Scientist: The target is a DSBA-like thioredoxin domain from Iodobacter.

Target sequence: MLHLLFDPLCGWCYGAAPALSALKANSRLQWQLHPTGLFSHPQAMNAEMASYFWSNDQRIAQMTGQEFSQAYKEQILADLDTPFDSSASTLAYYLISQAVPDQSVDVLHRVQQLRYAKGTQDTAAFIELTVEFGLDAEQFAQDFAAGWPKELRAITQKAQALMQENGLRGVPTLLLQKGEQLSVVPSALMYQDPQDLIDFVAKQHPLHS

Starting minibinder: MDVFEYLDEEPYFNPVTRFILHKLIEKMADEYGVSDEDEEEIKEIVDSPDFDPDELREKLKEVLGLQ

Colleague: All structures and binding outcomes here are computed by structure prediction, not measured.

Scientist: The first mutant combines Y12F and S48A, both in binder loops. Y12 lies against target L38, M163 and R169 and hydrogen-bonds to Q160's backbone, while S48 grazes target R59. What happens?

Colleague: The modelled interaction gets stronger, and this becomes the parent. F12 loses the hydrogen bond but adds packing against Q160 and Q164; A48 makes no lasting contact. The ring may settle better without its hydroxyl, though either mutation could be responsible.

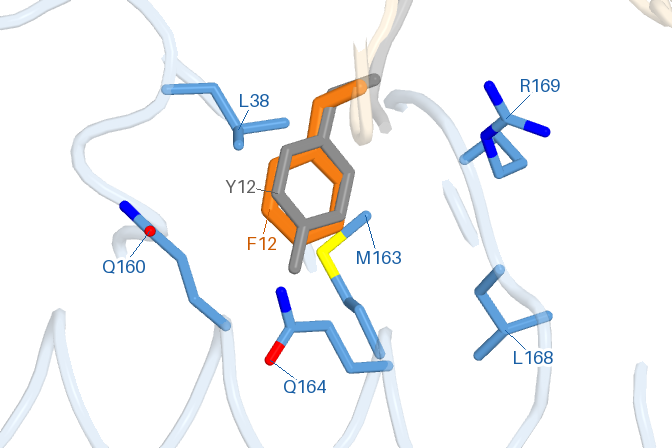
Y12F near target L38, Q160, M163, Q164 and R169, with the old side chain gray, the new one orange and target residues blue. The close-ups each come from a single predicted structure, whose polar contacts are dashed; the text follows the consensus of the predictions, so the two can differ.

Scientist: K23, in the binder's second helix, forms a salt bridge with target E48. What about K23Y?

Colleague: Predicted binding weakens, so K23 stays. Tyrosine finds no steady partner, and losing the charge pair probably explains the drop.

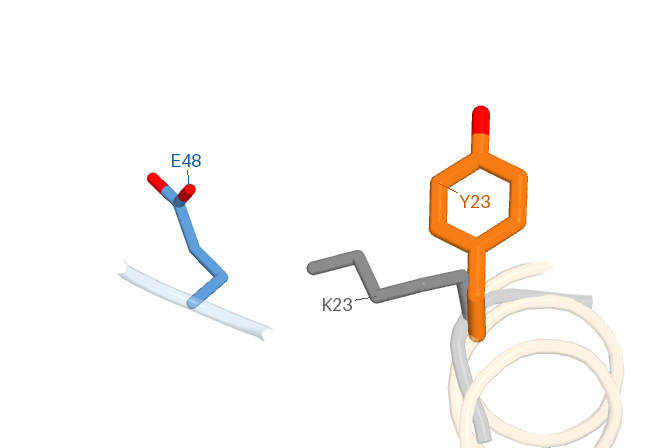
K23Y beside target E48.

Scientist: One turn earlier, F19 packs against target E48, M49 and Y52. How does F19I fare?

Colleague: The modelled interaction gets much weaker, and the binder can no longer be placed with confidence. That leaves no contacts to interpret, but a shorter, branched side chain presumably cannot replace the broad ring. We keep F19.

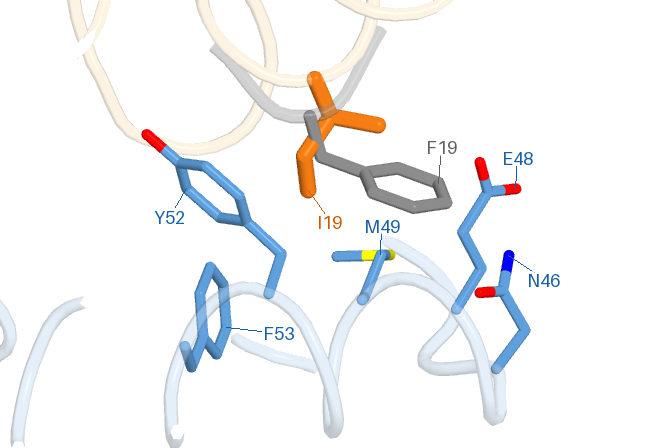
F19I among target E48, M49, Y52 and F53.

Scientist: Its neighbour R18 rests on target Y52. And R18N?

Colleague: That strengthens the modelled interaction, and N18 joins the parent. Asparagine also rests on Y52, so the contacts don't explain the gain.

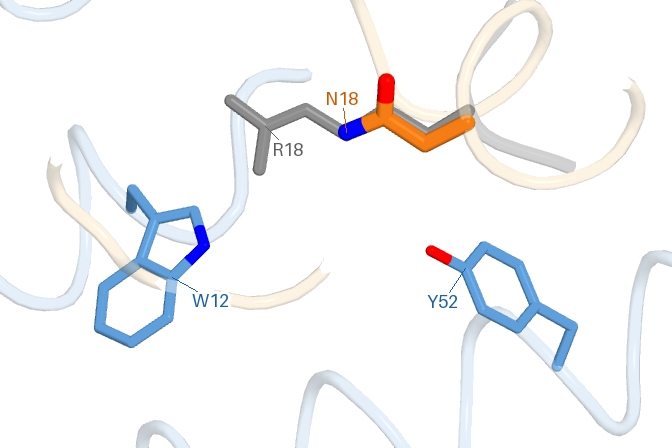
R18N with target W12 and Y52.

Scientist: Suppose N18K then replaces that asparagine against Y52?

Colleague: The computed interaction gets weaker, although lysine still touches Y52, and binder D47 and P53 gain packing on target Y52 and R169. We retain N18. Since it beats both arginine and lysine, this spot may disfavor long, positive side chains.

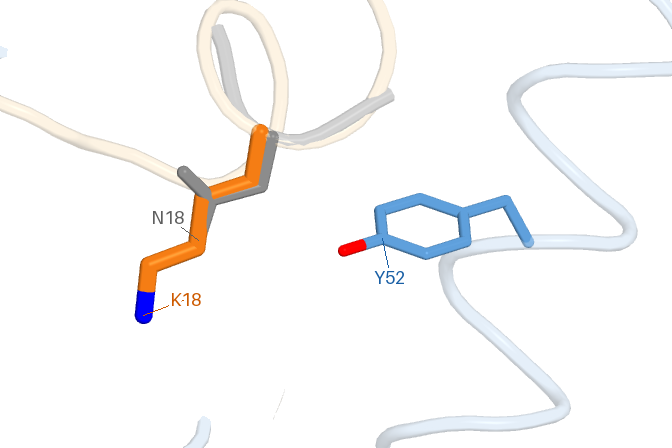
N18K next to target Y52.

Scientist: Now F12L with D47T. F12 touches target L38, Q160, M163, Q164 and R169, and D47, in the third helix, hydrogen-bonds to target Y52.

Colleague: Predicted binding is far weaker, so neither is kept. L12 loses Q160 and Q164, T47 hydrogen-bonds to target R59 instead, and binder N18 trades packing on Y52 for a backbone hydrogen bond. Reduced coverage at position 12 could be the cause, but this pair cannot establish that.

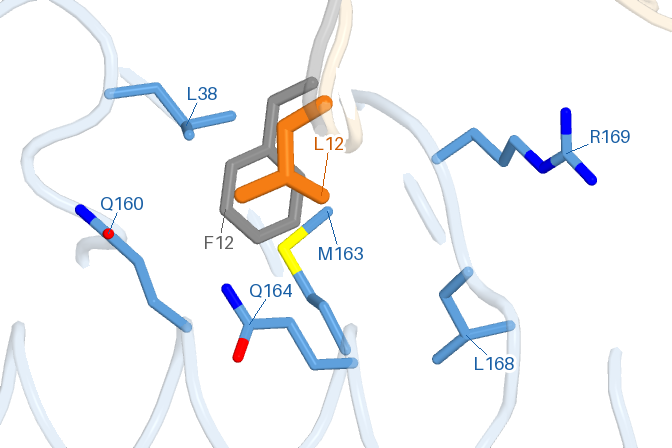
F12L near target L38, Q160, M163, Q164 and R169.

Scientist: N14, in the loop just before the second helix, leans on target F39. What does N14G do?

Colleague: The modelled interaction gets much stronger, making this the new parent. Glycine only brushes F39, while binder P53 gains contact with target R169. Removing the side chain may relieve crowding or allow a backbone turn that seats the binder better.

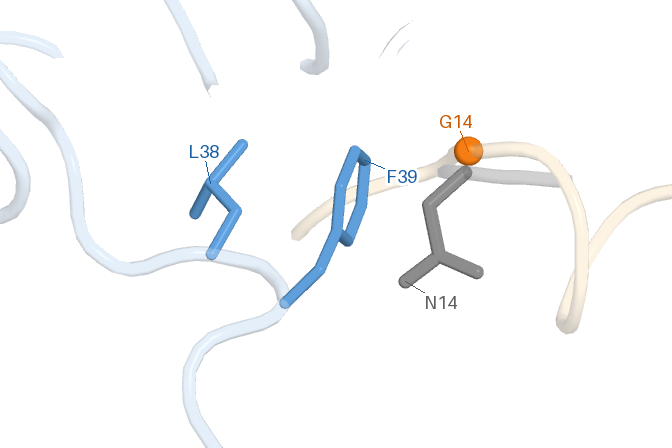
N14G beside target L38 and F39.

Scientist: P15 begins that helix, against target F39, F53 and F84. How about P15I?

Colleague: The prediction is essentially unchanged, and P15 stays. Isoleucine keeps those aromatic partners and adds Y52 and N56, while binder P53 loses R169. Touching more residues need not mean a better fit.

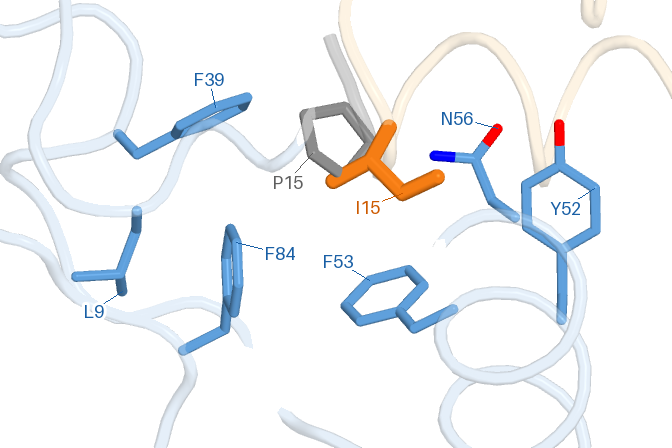
P15I among target F39, Y52, F53, N56 and F84.

Scientist: Next door, V16 nestles against target Q43, M49 and F84. What follows from V16G?

Colleague: A weaker modelled interaction, so valine remains. Glycine makes only glancing contact with Q43, M49 and F53. It probably leaves nonpolar surface uncovered, and its flexibility may also loosen the helix.

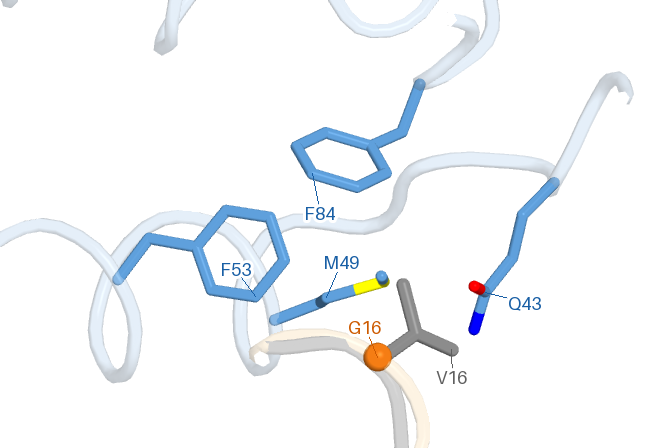
V16G near target Q43, M49, F53 and F84.

Scientist: Take E44L with A48R. In the binder's third helix, E44 forms a salt bridge with target R59, and in the following loop A48 now skims target W12.

Colleague: Predicted binding holds about level, and the parent stands. L44 has no stable contact, R48 still only skims W12, and binder D47 gains packing on R59. The E44 bridge looks dispensable, perhaps because D47 also engages that arginine.

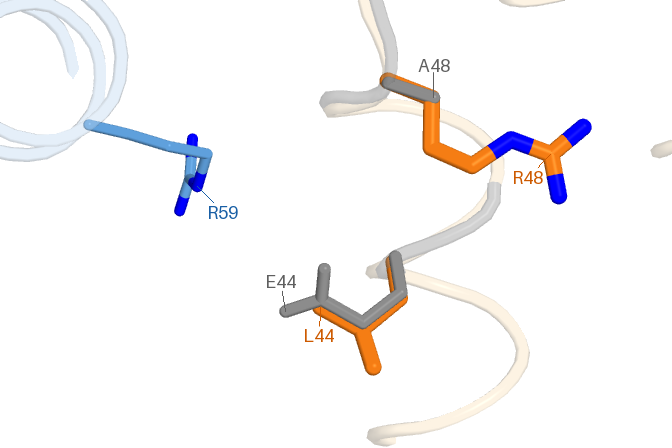
E44L and A48R, with target R59.

Scientist: E10, in the binder's first loop, hydrogen-bonds through its backbone to target R169. Does reversing the charge with E10K matter?

Colleague: The modelled interaction hardly changes, so we stay with E10. Lysine makes the same backbone bond, which likely explains the tolerance.

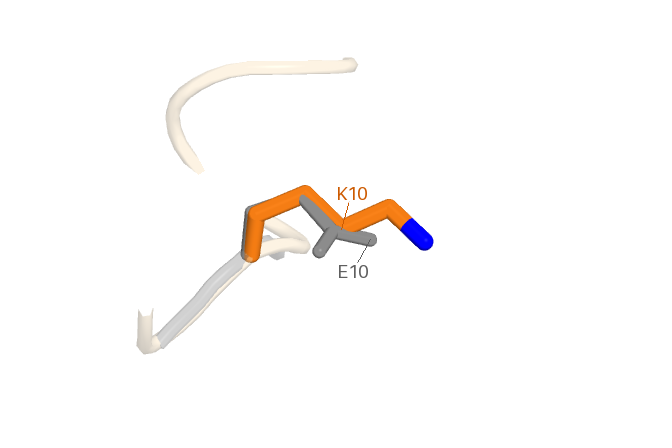
E10K, with no target residue close enough to be drawn.

Scientist: What of P11Q with G14I? P11 also makes a backbone hydrogen bond to target R169, and G14 lightly touches target F39.

Colleague: The computed interaction weakens sharply, and both are discarded. Q11 keeps the R169 bond and adds packing and a hydrogen bond with Q164, while I14 presses on L38 and F39. Bulk at 14 would be a plausible culprit given glycine's earlier gain, but losing proline's rigidity could also contribute.

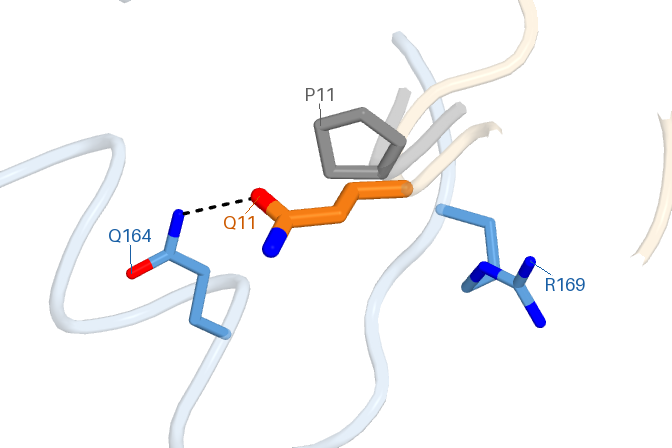
P11Q with target Q164 and R169.

Scientist: Back to P15, against target F39, F53 and F84. What happens with polar P15Q?

Colleague: Predicted strength is about the same, and the parent keeps proline. Glutamine hydrogen-bonds to the backbone of target L9 and G11 and packs against C10 and F53. Those bonds may offset the lost aromatic contacts, so this site seems to accept different chemistries.

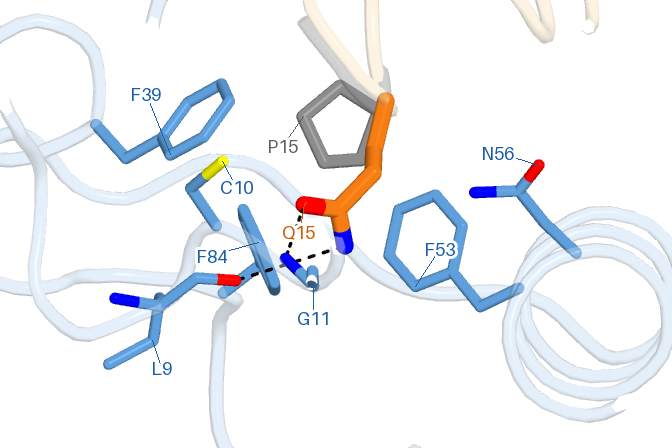
P15Q among target L9, C10, G11, F39, F53 and F84.

Scientist: And F12L alone, replacing the ring that touches target L38, Q160, M163, Q164 and R169?

Colleague: The modelled interaction gets far weaker, so F12 stays. Leucine keeps every partner except Q164, which suggests that a flat aromatic ring fits here in a way hydrophobicity alone cannot match. This mutation could account for the earlier drop with D47T.

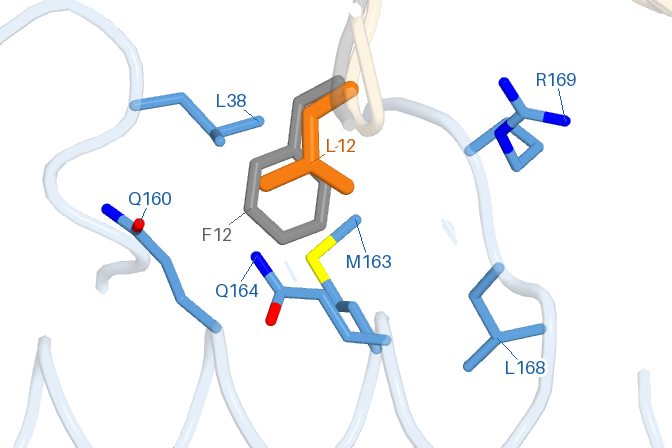
F12L against target L38, Q160, M163, Q164 and R169.

Scientist: Y32, late in the second helix, has no consistent contact with the target. What about Y32H?

Colleague: There is no real change in predicted binding, and it isn't adopted. Histidine makes no lasting contact either, as expected away from the interface.

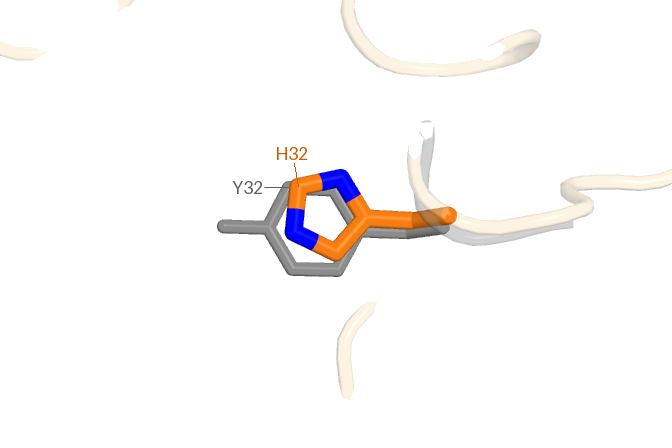
Y32H, with no target residue near enough to be shown.

Scientist: Consider E44A with P49F. E44 pairs with target R59, and P49, in a binder loop, lies against target W12, M63 and Y191.

Colleague: The modelled interaction stays much as it was, and so does the parent. A44 loses the salt bridge, F49 additionally reaches target S187 and A188, and binder D47 again packs on R59. The mutations may each matter little, or they may cancel.

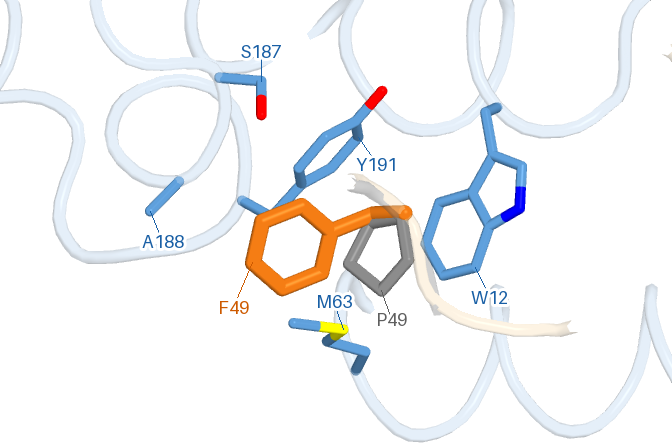
P49F among target W12, M63, S187, A188 and Y191.

Scientist: Which design comes out best overall?

Colleague: The parent carrying Y12F, N14G, R18N and S48A. Its predicted interaction is much stronger than the starting design's, and its interface is modelled with confidence.

Final sequence: MDVFEYLDEEPFFGPVTNFILHKLIEKMADEYGVSDEDEEEIKEIVDAPDFDPDELREKLKEVLGLQ

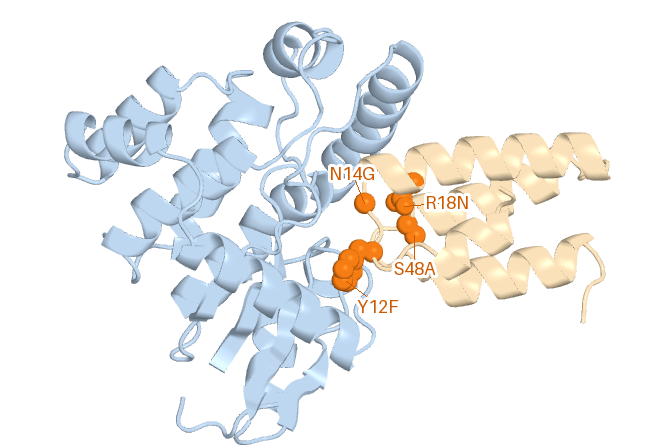
The whole final complex, with the target pale blue, the binder pale orange and side chains that differ from the start as orange spheres.

Scientist: So what does this target want from a binder?

Colleague: The predictions favor an aromatic ring at binder position 12, against target L38, M163 and Q164, in a loop whose backbone at 10, 11 and 13 hydrogen-bonds to target R169. They favor glycine at 14, beside target F39. Along the next helix, they prefer valine at 16 against target M49 and F84, a short neutral asparagine at 18 on Y52, phenylalanine at 19 across M49 and Y52, and lysine at 23 to pair with E48.

They argue against swapping either key ring for leucine or isoleucine, stripping the side chain from 16, putting a long positive residue at 18, losing the charge pair at 23 and, less certainly, adding bulk at 14. Binder positions 10, 15 and 32 tolerate the substitutions tried, as do 44, 48 and 49 in the pairs tried, and extra contacts alone do not bring stronger predicted binding.